The surface this antibody Fv covers on its target, an RNA-binding protein from Bacteroidota, is mostly helical, with hydrophobic side chains lying among glutamates, glutamines and a few basic residues. Every structure and binding outcome here was computed, and none was measured.

Target sequence: MSEFSMGDAMKNFLQKSRLKNGLKTAQLEDVWREIVGEVIAKYTDKIQIINQKLFIRTSNGPLKNELLYQRSQIIERINEKMGRDTITEVVIN

Starting antibody: VH: QVQLVQSGAEVKKPGASVKVSCKASGYISLLDYANWVRQATGQGLEWMGWILFVIDVAGYAQKFQGRVTMTRNTSISTAYMELSSLRSEDTAVYYCARGSSTVDFPDLAYWGQGTTVTVSS VL: QSVLTQPPSVSAAPGQKVTISCSGSSSKIEGRYISWYQQLPGTAPKLLIYDNNKRPSGIPDRFSGSKSGTSATLGITGLQTGDEADYYCGTWDTSLNDALVFGGGTKLTVL

Backbone model:
């Protein structure tokens, strides 16, 4: 399910708020599923944002390699959906 | 610029199978899904299923479960749809379609030209 | 499961505006991205609108999309005879198969 109804101002506020941790985690997982679909989301063992870095863990080798190749598109799409400058880097484990 | 080129028209008898191919002529992200959509004359679009390139997994519409198999060959950027136990109501144009080469799902930015499959006795 | 409902046909004169609706259950519309496709006679469908209201490169701004509640709307202004086509809304269902769901289609006639 998507949580894409928030405006830019609200997104910026949520990024700066001390109350955003739980909402941000749920929003990220929904956004990821909307970007990559249910199957890839299922093969994503963990996803989280820490200090503007998106951490993605997967044990599927081919998926890991393709995600590494697509890092710039992932940054673009996450920031489009969750707000400018939400992440600046993607780390894939 | 991605172009999807499908295999040619097929004429089949009831009970036979058909396999349609769909080759991308440009770069294809392995995160993309190839979707198959058919359309009988004068009718709307009917989704049949998808195949994910990076992880060889397919999802099928319930109507086609047991009769359709979707596969892919990543090295030649080609998706395949095989429909078995054909009936006259399977007469339709079969399209492959896929996203815009980003990680978006399920926007179908690229469509093949369609493959006419005619099932007649 | 749920079908996206579109009017079977709409018509308007050249230069006028028309809207085409797409309604369904909240599980099909609310909280989801809606796309719109144009199918000119004898051709494959073409993506007109994605993410509810965005246009791919090359689609003129007289085509617009919006979504409110359980309804999505395609708007076409400055109608041209070349806009005569079938129009479909689409979205995906997050049920077990991530099925792609299309509306039944709307035939636009430009008179």
């Amino acid at each position: 399910m998507s949580e894409f109804s928030m405006g830019d101002a609200m997104k910026n506020f949520l990024q700066k708020s001390r109350l955003k941790n739980g909402l941000k985690t749920a929003q990220l997982e929904d956004v990821w599923r909307e970007i990559v679909g249910e199957v890839i989301a299922k093969y994503t063992d963990k996803i989280q944002i820490i200090n503007q870095k998106l951490f993605i863990r997967t044990s599927n080798g081919p998926l890991k390699n393709e995600l590494l190749y697509q890092r710039s598109q992932i940054i673009e799409r996450i920031n489009e959906k969750m707000g400018r400058d939400t992440i600046t880097e993607v780390v894939i484990n | 610029q991605v172009q999807l080129v499908q295999s040619g028209a097929e004429v089949k008898k009831p009970g036979a199978s058909v396999k349609v191919s769909c080759k991308a002529s440009g770069y294809i992200s392995l995160l993309d899904y190839a979707n198959w959509v058919r359309q009988a004359t004068g009718q709307g679009l009917e989704w049949m299923g998808w195949i994910l390139f990076v992880i060889d997994v397919a999802g099928y519409a319930q109507k086609f479960q047991g009769r359709v198999t979707m596969t892919r060959n990543t090295s030649i950027s080609t998706a395949y749809m095989e429909l078995s136990s054909l009936r006259s109501e399977d007469t339709a144009v079969y399209y492959c379609a896929r996203g815009s080469s980003t990680v978006d799902f399920p926007d179908l930015a690229y469509w093949g030209q369609g493959t006419t499959v005619t099932v007649s006795s | 499961q749920s079908v996206l409902t579109q009017p079977p046909s709409v018509s308007a004169a050249p230069g006028q505006k028309v809207t085409i609706s797409c309604s369904g259950s909240s599980s099909k519309i609310e909280g989801r991205y809606i796309s719109w496709y144009q199918q000119l006679p004898g051709t494959a469908p073409k993506l007109l609108i994605y993410d509810n209201n965005k246009r791919p490169s090359g689609i003129p701004d007289r085509f617009s999309g919006s979504k409110s509640g359980t309804s999505a709307t395609l708007g076409i202004t400055g109608l041209q005879t070349g806009d005569e086509a079938d129009y479909y809304c689409g979205t995906w269902d997050t049920s077990l198969n991530d099925a792609l769901v299309f509306g039944g289609g709307t035939k636009l006639t430009v008179l």

Numbering is sequential along each chain. Antibody residues are labelled heavy or light, and all others belong to the target. Each variant was built on and compared with the template, the best design so far.

Heavy V54L enlarged a CDR-H2 valine that rested against Ile40, Pro62 and Leu63. With it, the antibody was predicted to bind less tightly. No reliable pose emerged, but the site may be too snug for leucine.

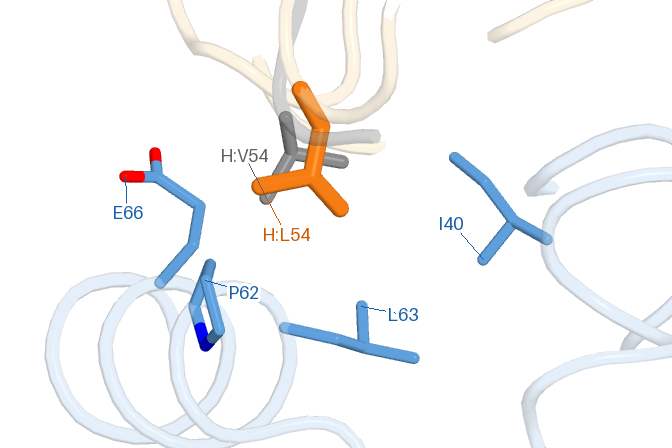
Heavy V54L near Ile40, Pro62 and Leu63, with the old side chain gray, the new one orange and target residues blue. Each close-up shows one of several predicted models, with close polar atoms joined by dashes; some don't hold up in repeat predictions, and the text doesn't count them.

Heavy I55L reshaped the next residue, which touched Tyr43 and Asn60. The predicted outcome was essentially unchanged affinity, and the template stayed. Leucine kept only the Tyr43 contact, suggesting that Asn60 contributed little.

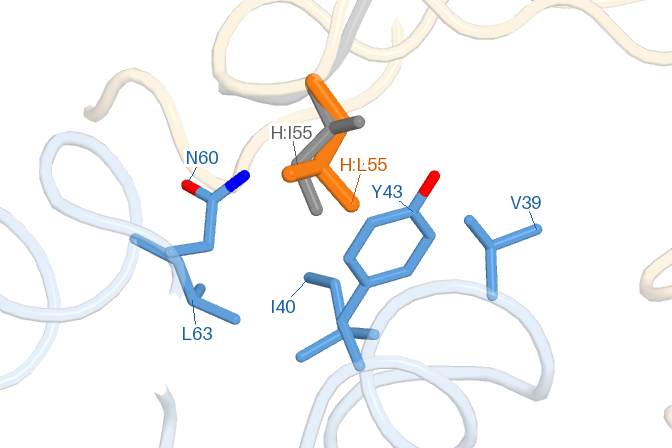
Heavy I55L near Tyr43 and Asn60.

Heavy I55W + V103L put tryptophan at that position and replaced a CDR-H3 valine lying against Ile35 and Arg77. Once both were in place, modelled binding was far looser, with no dependable pose. Crowding by the large ring is plausible, though either mutation could be responsible.

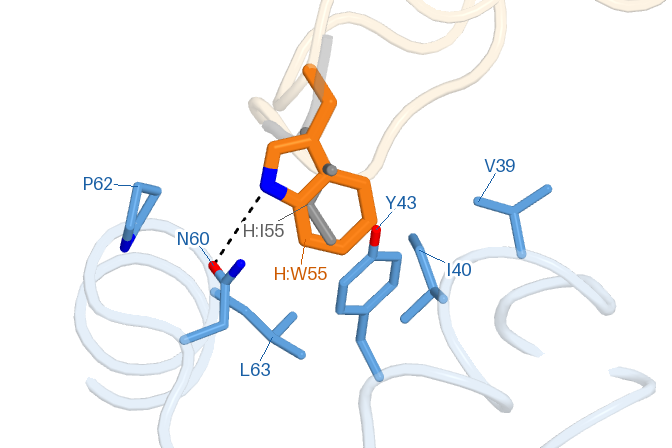
Heavy I55W near Tyr43, Asn60 and Pro62.

Light G31N gave a side chain to a CDR-L1 glycine with no lasting target contact. The prediction classed it as affinity-preserving, and it was not kept. Asparagine found no steady partner either, which probably explains why so little changed.

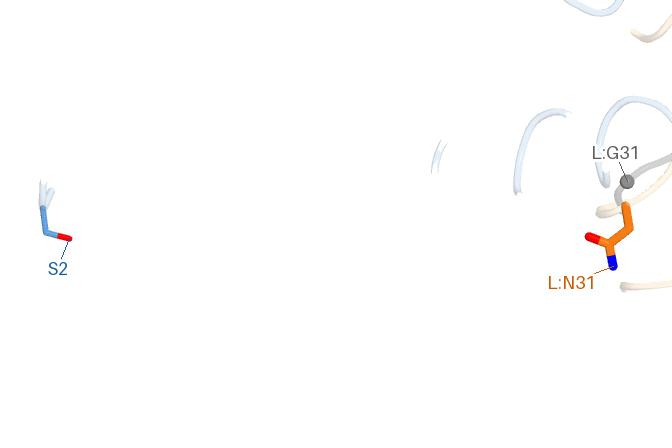
Light G31N with target Ser2.

Heavy L31Y + Y33L altered CDR-H1, where the leucine nestled among Ile40, Glu66, Leu67 and Gln70 and the tyrosine hydrogen-bonded to the Val36 backbone. The computed outcome was a large loss of binding. The pose was uncertain, but tyrosine may overfill the first site, and a leucine side chain cannot hydrogen-bond at the second.

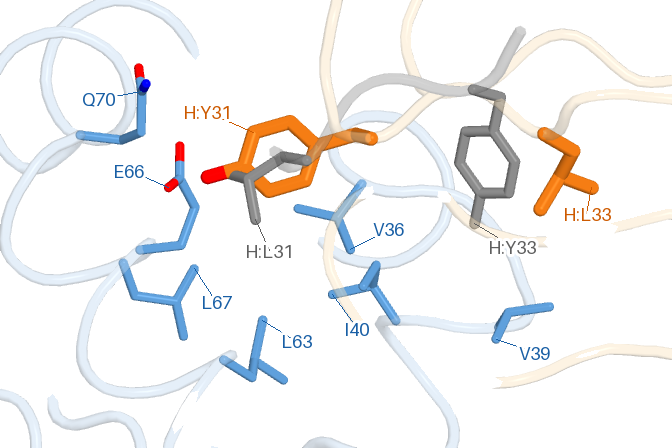
Heavy L31Y + Y33L near Val36, Ile40, Glu66, Leu67 and Gln70.

Heavy Y33W + light G31L replaced that same tyrosine and the unengaged glycine. With this pair, the antibody was predicted to bind about as tightly, so the template stood. Tryptophan traded the Val36 bond for packing against Val39 and Ile40, and the leucine's backbone bonded to Lys81. Heavy Tyr27 and heavy Leu30 lost hydrogen bonds to Gln70 and Glu66, respectively, perhaps cancelling the gains.

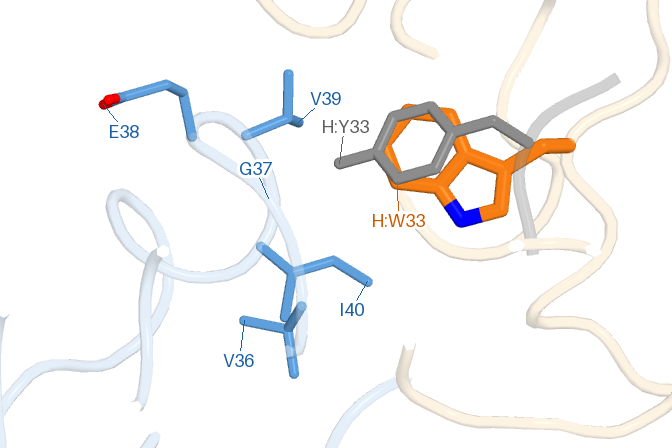
Heavy Y33W near Val36, Val39 and Ile40.

Heavy Y27R + V54I + T102W changed a tyrosine that bonded to Glu66 and Gln70 and leaned on Tyr69, the valine beside Pro62, and a CDR-H3 threonine without a steady partner. The prediction was a loss of affinity, with no trustworthy pose. Losing the tyrosine's bonds or adding bulk at the other sites could account for it.

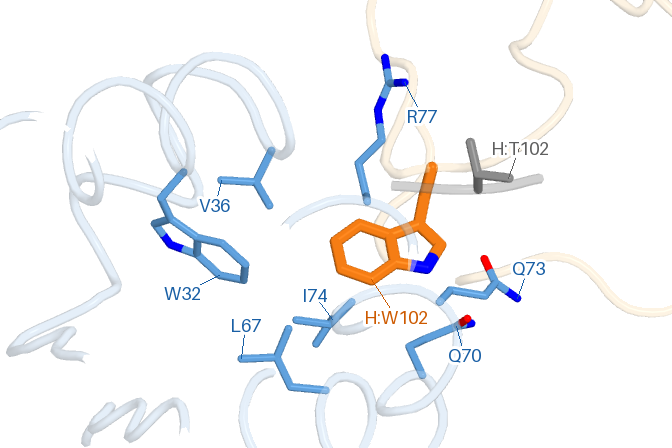
Heavy T102W near Gln70, Gln73, Ile74 and Arg77.

Heavy L52W + heavy T102P + light Y33V replaced a leucine covering Val39 and Ile40, the same threonine, and a tyrosine against Glu34 and Lys81. Once mutated, the antibody was expected to bind far more loosely and could not be placed reliably. Extra bulk, a stiffened loop and lost aromatic packing are all possible causes.

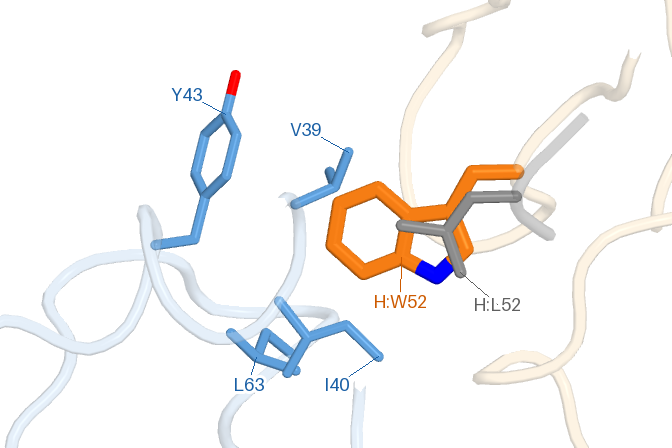
Heavy L52W near Val39, Ile40 and Tyr43.

Heavy I55L + P106I combined the earlier swap beside Tyr43 with replacement of a CDR-H3 proline that made no stable contact. This variant was predicted to enhance affinity and became the template. The new isoleucine reached Glu34 and heavy Ser101 met Gln73, although heavy Asp104 lost its salt bridge to Arg77. Since heavy I55L alone was neutral, P106I probably drove the gain, through added packing or a freer backbone.

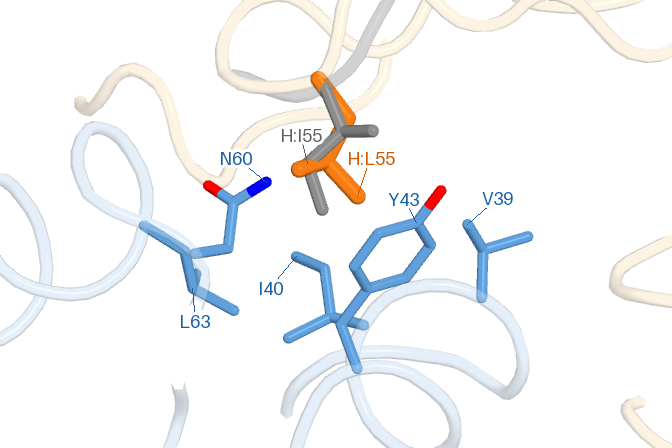
Heavy I55L near Tyr43, Asn60 and Leu63.

Heavy L31E + heavy S101T + light Y50L altered the leucine by Ile40 and Glu66, the serine on Gln73, and a framework tyrosine hydrogen-bonded to Glu80. The outcome was a large drop in computed binding. No convincing pose was found, but a negative charge among hydrophobic residues and beside Glu66 is a likely contributor.

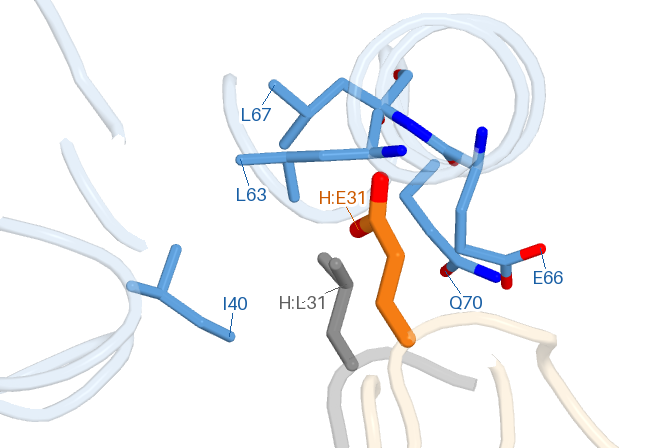
Heavy L31E laid onto the earlier design's pose, near Ile40, Glu66 and Leu67.

Heavy D32S removed the charge from a CDR-H1 residue with no persistent target contact. With it, the antibody was predicted to bind far more tightly, and it became the template. Serine made no steady contact either, and new packing between heavy Tyr33 and Val36 hardly explains so large a gain. Less repulsion from the glutamate-rich surface, or a better loop shape, might.

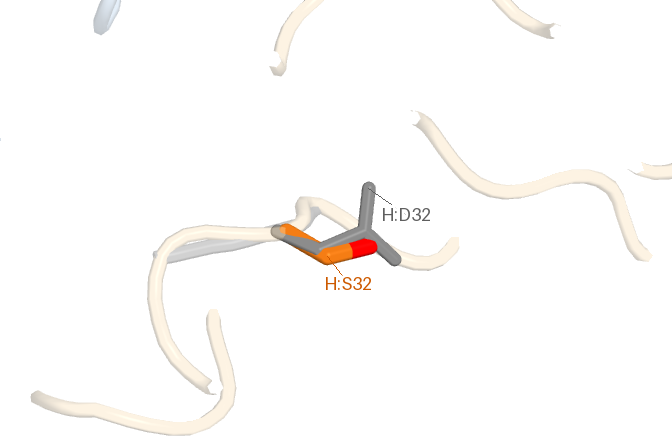
Heavy D32S, with no target residue close enough to draw.

Heavy F105L shrank a CDR-H3 phenylalanine that lay against Ile35 and Gln70 and bonded backbone to backbone with Ile35. Predicted affinity fell. Leucine touched Val36 and Gly37 instead, suggesting that the ring had helped hold the loop in position for that bond.

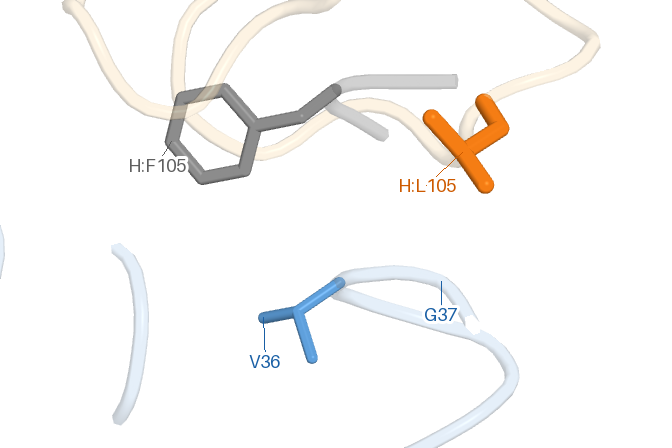
Heavy F105L near Val36 and Gly37, with the old binder laid onto the new pose.

Heavy L31N + light N97G replaced the leucine among Ile40, Glu66, Leu67 and Gln70 and a CDR-L3 asparagine that grazed Glu38 and Lys42. Once both were introduced, modelled binding was much looser. Heavy Asn31 retained only Glu66, light Gly97 had no steady contact, and heavy Tyr27 lost its bonds to Glu66 and Gln70. Lost hydrophobic packing seems the likeliest cause, though neither mutation was tested alone.

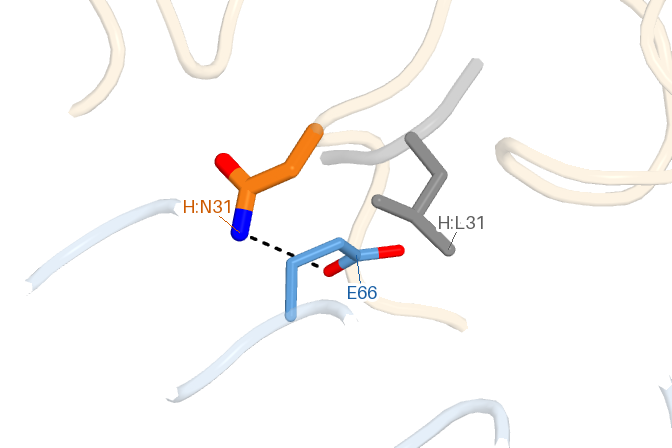
Heavy L31N near Glu66, with the old binder laid onto the new pose.

Heavy L30D + heavy S101D + light Y33F changed a leucine that touched Glu66 and bonded to it through the backbone, the serine on Gln73, and the tyrosine on Glu34. The variant was predicted to lower affinity sharply, and its pose was unresolved. The added carboxylates may have repelled the target's glutamates, but the missing hydroxyl could also matter.

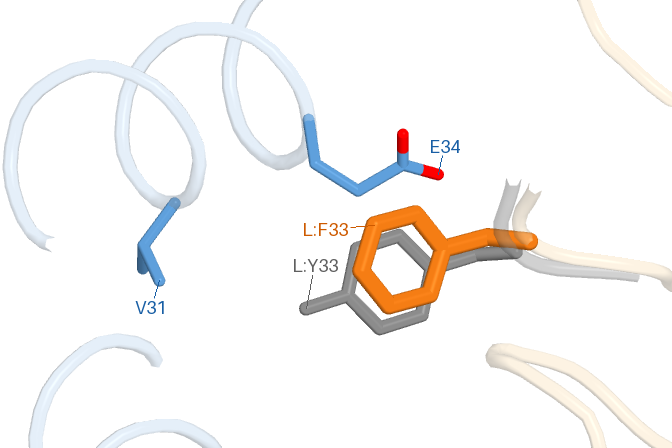
Light Y33F laid onto the earlier design's pose, near target Val31 and Glu34.

Heavy Y33W + I106L replaced the tyrosine holding Val36 and the isoleucine on Glu34. The computed outcome was a loss of binding. Tryptophan kept the Val36 bond and added Gly37 and Val39, while leucine left Glu34 for Val36 and Gly37. Heavy Leu31 lost Ile40, and heavy Asp104 lost Ile35 and Lys81, so the new packing may have displaced more useful contacts.

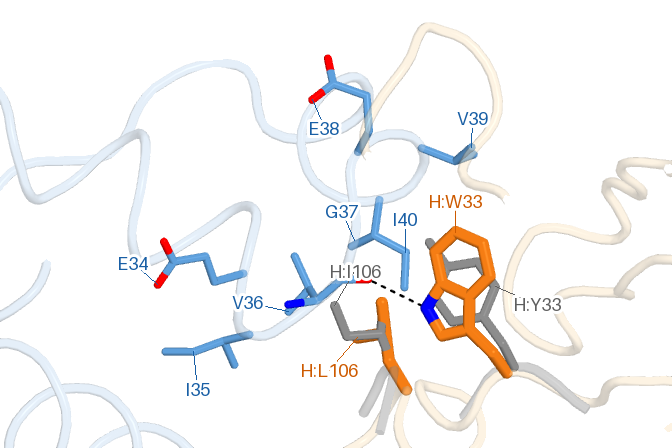
Heavy Y33W + I106L near Glu34, Val36, Gly37 and Val39.

Heavy T102G + V103S + D104N rewrote part of CDR-H3. The threonine's backbone had bonded to Arg77, which the valine brushed, and the aspartate had touched Ile35 and paired with Lys81 while sitting near Glu34. With these mutations, the antibody was predicted to bind more tightly, and they were kept. Glycine and serine only skimmed Arg77, asparagine stayed on Ile35, and heavy Ile106 gained Val36. Relieving repulsion from Glu34 may have outweighed the lost salt bridge, though no single mutation can be credited.

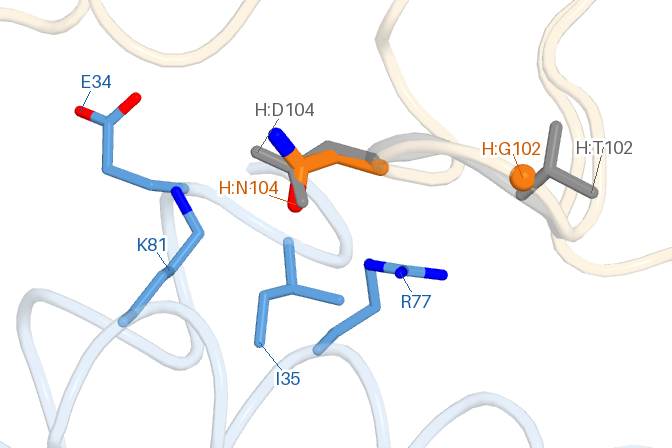
Heavy D104N + T102G near Glu34, Ile35, Arg77 and Lys81.

That variant was the best overall, with a confidently modelled interface and far better predicted binding than the start. It carried heavy D32S + I55L + T102G + V103S + D104N + P106I and an unchanged light chain.

Final antibody: VH: QVQLVQSGAEVKKPGASVKVSCKASGYISLLSYANWVRQATGQGLEWMGWILFVLDVAGYAQKFQGRVTMTRNTSISTAYMELSSLRSEDTAVYYCARGSSGSNFIDLAYWGQGTTVTVSS VL: QSVLTQPPSVSAAPGQKVTISCSGSSSKIEGRYISWYQQLPGTAPKLLIYDNNKRPSGIPDRFSGSKSGTSATLGITGLQTGDEADYYCGTWDTSLNDALVFGGGTKLTVL

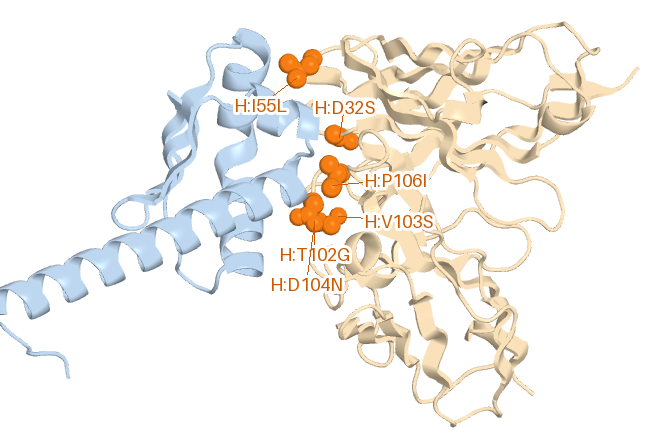
The whole final complex, with the target pale blue, the binder pale orange and side chains that differ from the start as orange spheres.

Against this target, the predictions favor hydrophobic packing supported by hydrogen bonds. Heavy Leu31 fits between Ile40 and Leu67, heavy Trp50 and heavy Leu52 cover Val39, and a compact heavy Val54 meets Pro62 and Leu63. Either leucine or isoleucine suits heavy position 55 beside Tyr43, while CDR-H3 does best with aromatic heavy Phe105 on Ile35 and branched heavy Ile106 on Glu34 and Val36. Hydrogen bonds come from heavy Tyr27 and heavy Ser29 to Glu66 and Gln70, heavy Tyr33 to the Val36 backbone, and light Tyr50 to Glu80. Light Arg32 and light Asp51 add salt bridges to Glu34 and Lys81.

The predictions also favor serine over aspartate at heavy position 32, and small, neutral residues across heavy positions 102 to 104. They argue against leucine at heavy positions 54 and 105. Less certainly, because those mutations came in groups, they discourage replacing heavy Leu31, putting tryptophan at heavy position 52 or 55, and adding negative charge to the heavy loops that face this acidic surface.